The binder covers a patch of a DUF3237 family protein from Bacillales where an acidic loop runs beside a set of strands. The loop offers carboxylates and a proline, while the strands display leucine, methionine and tryptophan next to a few charged side chains. All structures and effects on binding described here are computed predictions, not measurements.

The target sequence is: MPKLLYKISGRFVKIDEIGNIPGGERKNFHFMGDCEGEQLKGTLRGVDYALTKDGTVHIHIHELFTTDQGEKITIERNGHSLPSEDPDMILLEGTGRAGTGSSRLAWLNEVPIVWKAWINRKDVHFSAEVYHS

The starting antibody Fv is: VH: QVQLVQSGAEVKKPGASVKVSCKASGYTSTIRFIHWVRQAPGQGLEWMGRILVISGEAKYAPRLQDRVTMTRDTSTSTVYMELSSLRSEDTAVYYCASFLVRTDYWGQGTTVTVSS VL: DVVMTQSPLSLPVTLGQPASISCKSSQSLLRSNGINYLNWFQQRPGQSPRRLIYQASNRSPGVPDRFSGSGSGTDFTLKISRVEAEDVGVYYCLQLAHFPRLFGQGTRLEIK

This is the structural model for those sequences.
């Protein structure tokens, strides 16, 4: 059973509109967020190098999580959009891995993660939940 | 295969509240939204609202928004619809439903009767 | 609110003959992603509804190919190419493009 590691309350802050390339439409979504979790509380920032092809958004995120104690965690996430009956909602899911030099959080280096996210198209805010798989 | 199983029939007096449950079983990780739809005797379908299961965020039909609340319990894979200040016009069969690309799932319906 | 109008409200049909049901909306159900957010449902007597068509024209798995959906924007049609006895029931369109979601009034299909 997946265990919740932290929740993200996030905001898109910049979009690089690359346009149509071989393989799809490229946009880079720059974001920041606040994270709440039992052992993982802090802020994050990152970029989603999103590629839209045939109606599916393919997600590739590099992000930096900085804990309230100043510990730094790199996180790479990959995923995709899910079919949504609600045209205003984007539903996302995927997997990922974390890396950190923190001795307190070294257990994160061994943990595969899964994540889910949801975004209202009419808003710059998004929410996500990140789990130990 | 997903199944949606609803709580049993209810008889209520005007002014009371009713809370109908909808428990999901099977491959429940595929369920994103649960809709509530009601049908008064001899009438058509009325959309009441829907809840996004992962967040608990709900949106309600404007006619009902002052009286309806939708919630979820992720530990039991159950969503709830509560309708307050019941009137005789609320007598209906209440359905929960999920709409997926491959198929849709509907609960069996819960009859709520509001009478003096 | 979007207004959803079905016609006819009552549809008597001879077995083996085609049937056609119209659903019109007061606002376009076509969103910028090119998708029409219009579903068709069937409710047989005494049963829960089931989806026949999603996104205006796609049959749900297990739905017989005698059912087809067409249309875009504000005007949508459900067709049954050859009505069978099991098709008796009430048919509803549902729009999912706008808030609140709204059903049409229903079309009662009966065998004459």
């Amino acid at each position: 059973m997946p265990k919740l590691l932290y929740k993200i309350s996030g905001r898109f802050v910049k979009i690089d509109e690359i346009g149509n390339i071989p393989g799809g439409e490229r946009k880079n979504f720059h974001f920041m967020g606040d994270c709440e979790g039992e052992q993982l509380k802090g802020t994050l920032r990152g970029v989603d190098y999103a590629l839209t092809k045939d109606g599916t958004v393919h997600i590739h995120i590099h992000e930096l999580f900085t804990t309230d104690q100043g510990e730094k965690i790199t996180i790479e996430r990959n995923g995709h959009s899910l079919p949504s009956e609600d045209p205003d909602m984007i539903l996302l899911e995927g997997t990922g891995r974390a890396g950190t030099g923190s001795s307190r959080l070294a257990w994160l280096n061994e943990v595969p993660i899964v994540w889910k996210a949801w975004i209202n198209r009419k808003d710059v805010h998004f929410s996500a939940e990140v789990y130990h798989s | 295969q997903v199944q949606l199983v609803q709580s049993g029939a209810e008889v209520k007096k005007p002014g009371a509240s009713v809370k109908v449950s909808c428990k999901a079983s099977g491959y429940t990780s595929t369920i994103r939204f649960i809709h509530w739809v009601r049908q008064a005797p001899g009438q058509g379908l009325e959309w009441m609202g829907r809840i996004l299961v992962i967040s608990g965020e709900a949106k309600y039909a404007p006619r009902l928004q002052d009286r309806v609340t939708m919630t979820r319990d992720t530990s039991t894979s159950t969503v709830y619809m509560e309708l307050s200040s019941l009137r005789s016009e609320d007598t209906a069969v209440y359905y929960c439903a999920s709409f997926l690309v491959r198929t849709d799932y509907w609960g069996q319906g819960t009859t709520v009767t509001v009478s003096s | 609110d979007v207004v959803m109008t079905q016609s006819p409200l009552s549809l008597p049909v001879t077995l083996g003959q085609p049937a056609s049901i119209s659903c019109k909306s007061s606002q376009s159900l076509l969103r910028s992603n090119g998708i029409n957010y219009l579903n068709w449902f069937q409710q047989r007597p005494g049963q829960s509804p089931r989806r026949l068509i999603y996104q205006a024209s796609n049959r749900s798995p297990g739905v017989p190919d005698r059912f087809s959906g067409s249309g875009s924007g504000t005007d949508f049609t459900l067709k049954i190419s050859r009505v069978e006895a099991e098709d008796v029931g009430v048919y509803y369109c549902l729009q999912l493009a706008h808030f609140p979601r709204l059903f049409g009034q229903g079309t009662r299909l009966e065998i004459k």

Binder residues are marked HC (heavy chain) or LC (light chain), and unmarked residues belong to the target. Numbering is sequential along each chain and follows no antibody scheme. At the start, the heavy chain covers L82, L91 and W118, and both chains grip the loop around E85, D86 and D88. Each design is compared with its parent, the best design up to that point.

Under the HC R32Y variant, interaction with the target is predicted to be favoured. The arginine in CDR-H1 lies against L82 and L91, whereas the tyrosine makes no lasting contact. Meanwhile HC I31 reaches L91 and HC I54 reaches E129. The benefit may come from taking a charge off the leucines and letting the neighbours settle. This design becomes the parent.

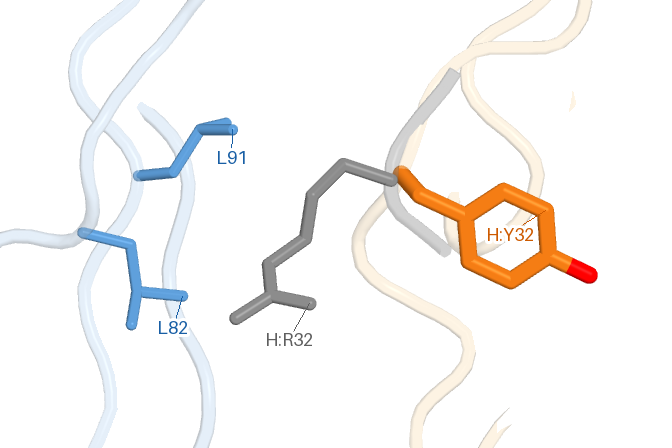
HC R32Y beside L82 and L91, with the old side chain in gray, the new one in orange and target residues in blue. Each close-up shows one of several predicted models, with close polar atoms joined by dashes; some don't hold up in repeat predictions, and the text doesn't count them.

In silico, HC V101P should lower affinity sharply. Both valine and proline at this CDR-H3 position touch P83, but contacts shift elsewhere: HC Y32 replaces HC I31 on L91 and also meets L82, and HC S29 gains a backbone hydrogen bond with K116. Proline restricts the backbone, which may disturb how the loops sit together. The parent stays.

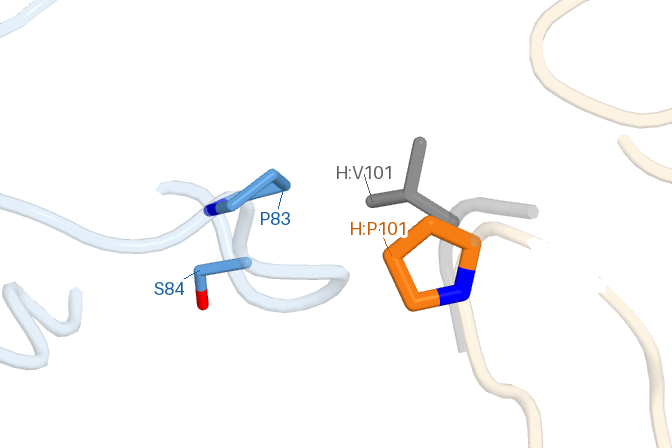
HC V101P with P83 and S84.

Put simply, LC Y37D is expected to make the binder stick far less tightly. The CDR-L1 tyrosine rests against E85 and P87, and with aspartate the binder cannot be placed reliably. Trading a broad ring for a negative charge beside an acidic loop is a likely cause, and the substitution is dropped.

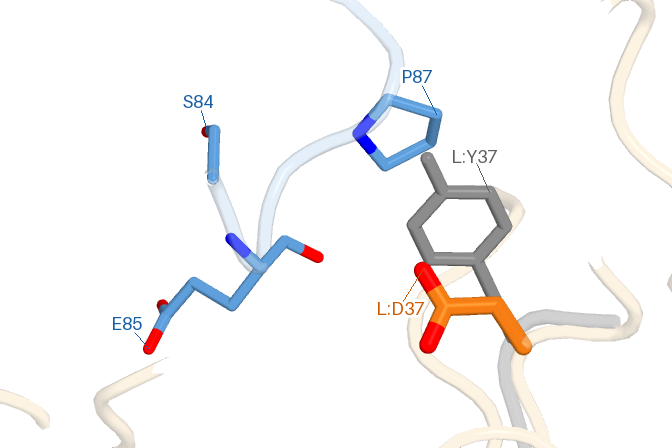
LC Y37D laid onto the parent's pose, with S84, E85 and P87.

The model suggests that HC I54V + LC Y37D leaves affinity much lower than before. In the parent, the CDR-H2 isoleucine touches K116, W118 and E129, and the tyrosine covers E85 and P87. Again the placement is uncertain. Since LC Y37D does this alone, the pair says little about the valine, and neither is kept.

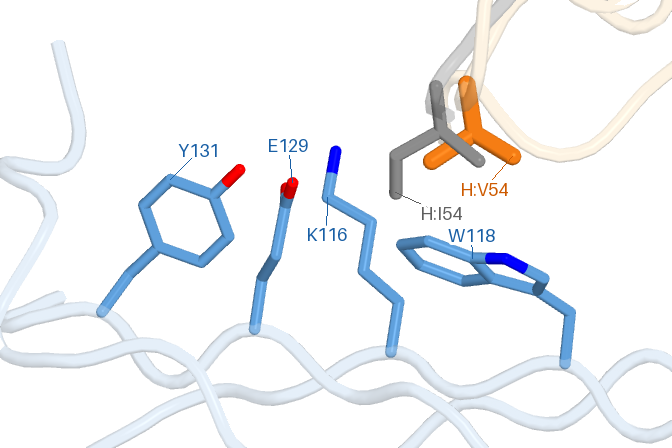
HC I54V with K116, W118, E129 and Y131.

Bearing HC L52M + HC I54V, the binder is predicted to bind much less strongly. Methionine keeps the leucine's contact with W118 and adds M89, but valine holds only W118, giving up K116 and E129. HC Y32 also takes over L91 from HC I31. The methionine's extra reach does not rescue this CDR-H2 pair, so the parent stands.

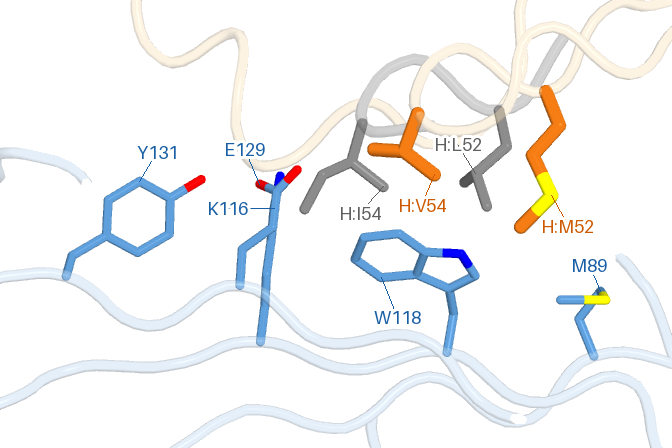
HC L52M + HC I54V with M89, K116, W118 and E129.

With HC I54R + HC F99S, the computed interaction is strongly disfavoured. No dependable pose emerges. Arginine would put a long, positive side chain near K116 where isoleucine fitted, and serine removes a CDR-H3 ring that only grazes E85 but may support nearby loops. Either could be responsible, and both are discarded.

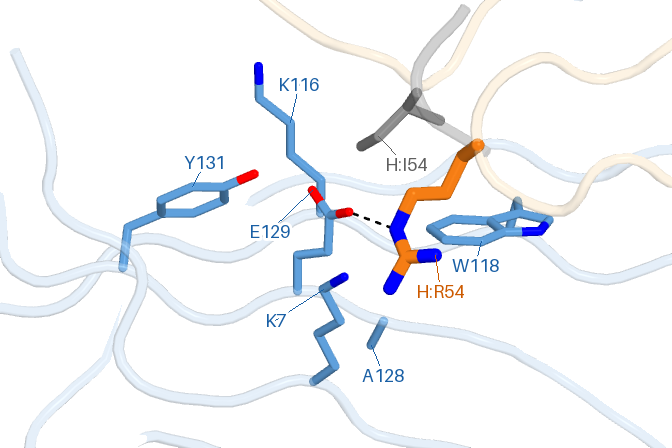
HC I54R with K116, W118, E129 and Y131.

In silico, HC I54V alone should reduce affinity greatly. Valine is just one carbon smaller than isoleucine, yet it loses K116 and E129 and retains only W118. That carbon appears to help span the strands, and its loss could be enough to explain the result with HC L52M too. Isoleucine stays.

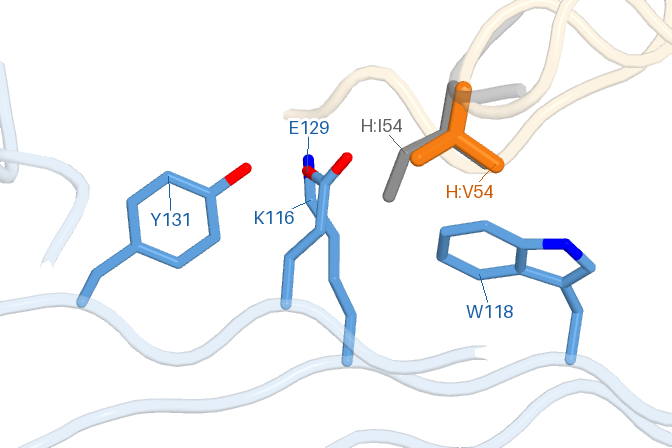
HC I54V with K116, W118, E129 and Y131.

LC L96T + LC R101S is expected to make the binder stick less tightly. In CDR-L3, threonine brushes E85 and P87 as lightly as leucine does, while serine gives up the arginine's salt bridge with D86. The missing charge pair is the likelier cause, though the two substitutions are not separated. Neither is carried forward.

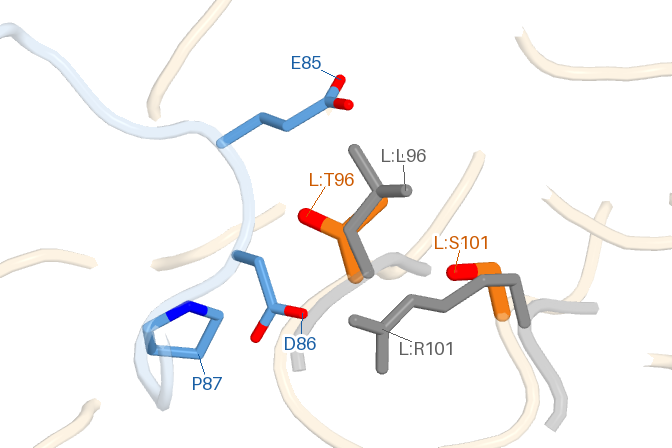
LC L96T + LC R101S with E85, D86 and P87.

The model suggests that LC R31N leaves affinity lower than before. The CDR-L1 arginine lies along P87 and forms a salt bridge with D88. Asparagine keeps the proline contact but loses the bridge, which points to a real contribution from the charge. The parent keeps its arginine.

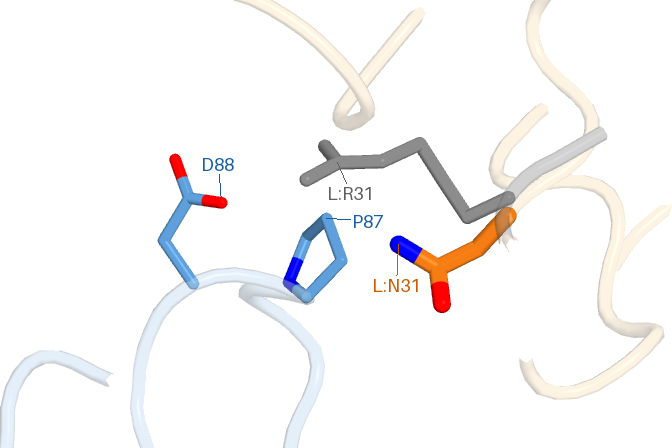
LC R31N with P87 and D88.

Carrying HC I31V + HC I54L, the binder is predicted to bind far less strongly. Valine loses the contacts HC I31 makes with L91 and K116, and HC Y32 moves onto L82 and L91. Leucine keeps K116 and W118 but misses E129. Both substitutions preserve hydrophobic character, so reach and shape probably matter here. Both are dropped.

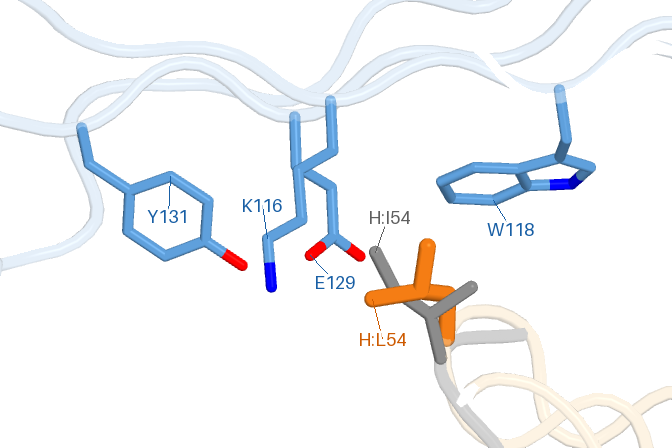
HC I54L with K116, W118, E129 and Y131.

Under the HC F99K + LC R31A variant, the modelled interaction is heavily disfavoured. Lysine turns a glancing contact with E85 into a salt bridge, and LC L96 gains contact with E85 as HC F33 loses it. Alanine, however, lets go of both P87 and D88. The new bridge seems unable to cover those losses, and removing the phenylalanine may carry its own cost. The parent is unchanged.

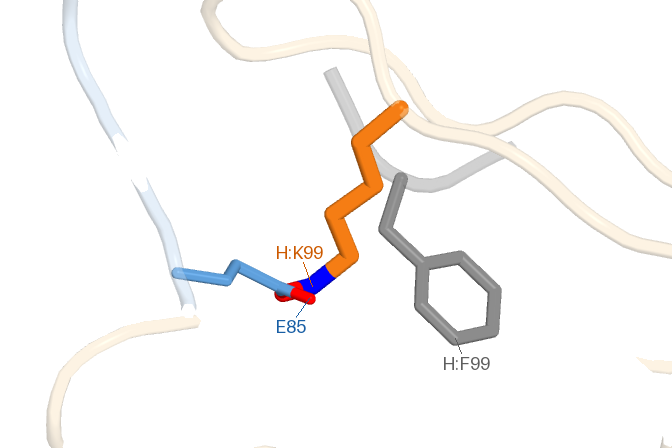
HC F99K with E85.

In silico, HC F33Y + HC H35R should weaken affinity considerably. In the parent's CDR-H1, the phenylalanine lies against E85, D86 and M89, and the histidine hydrogen bonds to E85. The variant has no convincing placement. Arginine suits glutamate in charge, but both replacements are larger and may crowd the site. Neither is kept.

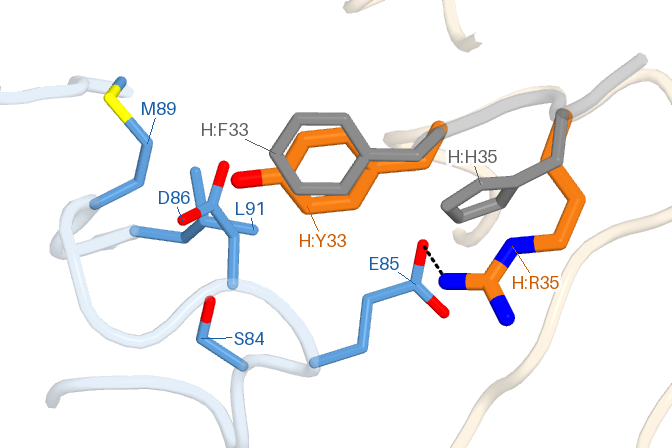
HC F33Y + HC H35R with E85, D86, M89 and L91.

Put simply, HC T30N + HC I31N is predicted to make the binder stick more tightly. The CDR-H1 threonine has no stable contact, while its replacement hydrogen bonds to K116. HC N31 gives up the isoleucine's K116 contact, keeps L91, adds L82 and hydrogen bonds to the backbone of L92 and A117. HC L52 also reaches L91, although HC F33 and HC H35 lose some packing against E85.

An asparagine amide can both donate and accept hydrogen bonds, which plausibly suits exposed strand backbone. The credit belongs to the pair, and this design becomes the parent.

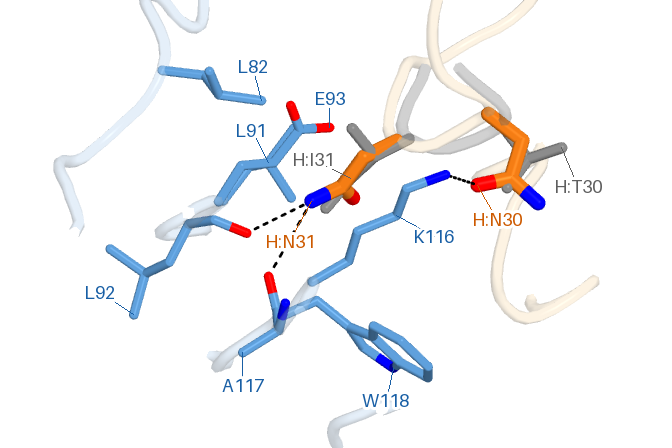
HC T30N + HC I31N with L82, L91, L92, K116 and A117.

The model suggests that HC S29G + LC Y37F leaves affinity far below the parent's. The CDR-H1 serine now hydrogen bonds to E93, whereas glycine merely skims K116. Phenylalanine retains the tyrosine's contact with P87 but loses E85. Each substitution removes a hydroxyl near a glutamate, and either loss may matter. Both are set aside.

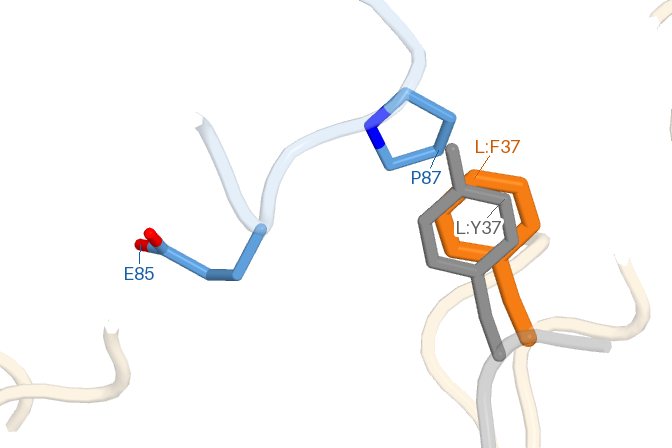
LC Y37F with E85 and P87.

Bearing HC N30I + LC R31H, the binder is expected to bind much less strongly. Isoleucine cannot make the hydrogen bond to K116 and only brushes K116 and Y131. Histidine stays on P87 but forms no bridge with D88. HC F33 regains E85, apparently too little to offset the lost polar contacts, so the parent stays.

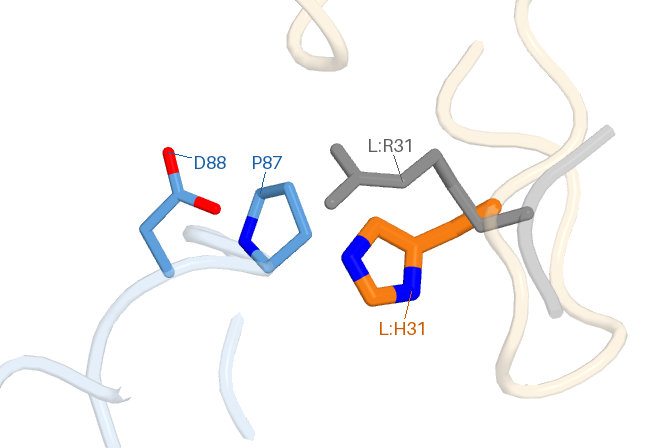
LC R31H with P87 and D88.

With LC R31Y + LC Y37K, the predicted interaction is strongly disfavoured. The parent's arginine and tyrosine both touch P87, with one also holding D88 and the other E85. The variant gives no trustworthy pose. CDR-L1 still has a ring and a positive charge, so their exact positions seem to matter. The pair is dropped.

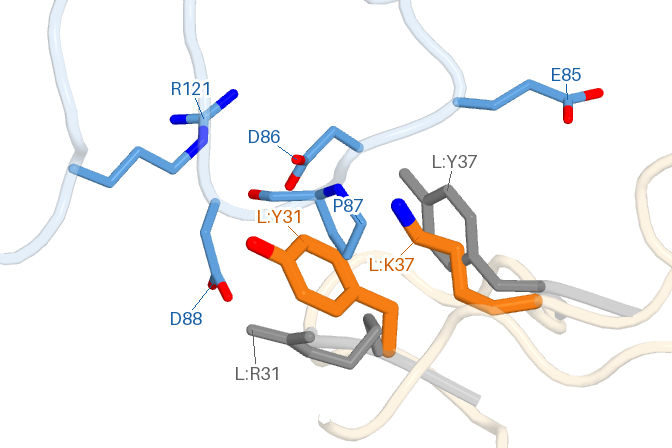
LC R31Y + LC Y37K laid onto the parent's pose, with E85, D86, P87, D88 and R121.

In silico, HC Y32H + LC S32D should raise affinity. Neither tyrosine nor histidine at HC 32 holds a steady contact. In CDR-L1, aspartate replaces an unengaged serine and forms a salt bridge with R121, and HC F33 recovers its contact with E85. The bridge is the most visible explanation, especially as LC R31 sits near the like charge of R121, but the histidine may contribute. Both are kept.

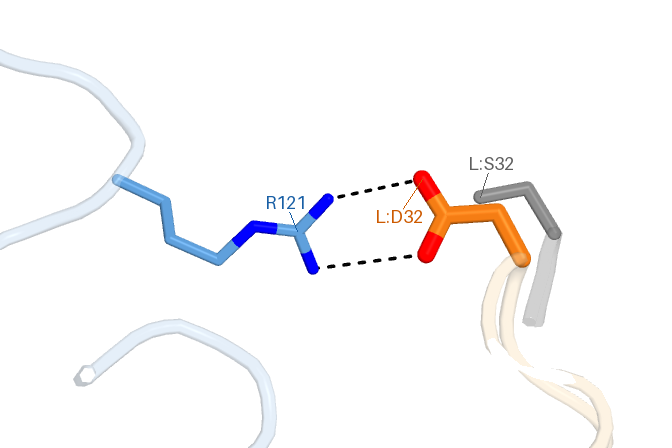
LC S32D with R121.

This last design is the best overall. It differs from the start by HC T30N + HC I31N + HC R32H + LC S32D, and is predicted to bind far better, with a confidently modelled interface.

Its sequence is: VH: QVQLVQSGAEVKKPGASVKVSCKASGYTSNNHFIHWVRQAPGQGLEWMGRILVISGEAKYAPRLQDRVTMTRDTSTSTVYMELSSLRSEDTAVYYCASFLVRTDYWGQGTTVTVSS VL: DVVMTQSPLSLPVTLGQPASISCKSSQSLLRDNGINYLNWFQQRPGQSPRRLIYQASNRSPGVPDRFSGSGSGTDFTLKISRVEAEDVGVYYCLQLAHFPRLFGQGTRLEIK

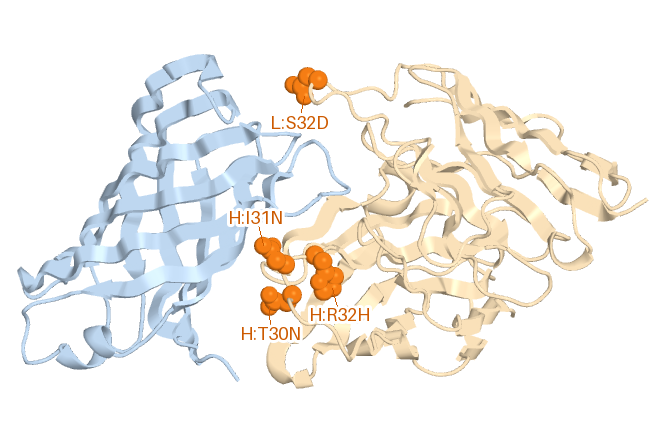
The final complex, with the target in pale blue, the binder in pale orange and side chains that differ from the start as orange spheres.

On the acidic loop, the predictions favour positive charges in particular places: LC R31 for D88, and LC R101 and HC R50 for D86, though HC R50 is never varied. E85 and P87 are held by the rings of HC F33, HC H35 and LC Y37. Nearby R121 calls for the opposite charge, supplied by LC D32.

On the strands, the predictions favour isoleucine at HC 54 across K116, W118 and E129, with HC L52 against L91 and W118. Asparagines at HC 30 and HC 31 add hydrogen bonds to K116 and the target backbone. HC 32 needs no direct contact, and does better with a neutral ring than with arginine.

The clearest things to avoid are shortening HC I54, putting proline at HC 101, placing an acid at LC 37 and removing the charge at LC 31. Designs that enlarge HC F33 and HC H35 together, or replace HC F99, also fare poorly in the predictions, though only combinations are tested. The modelled gains come from retuning CDR-H1 and adding polar partners while leaving the grip on the acidic loop in place.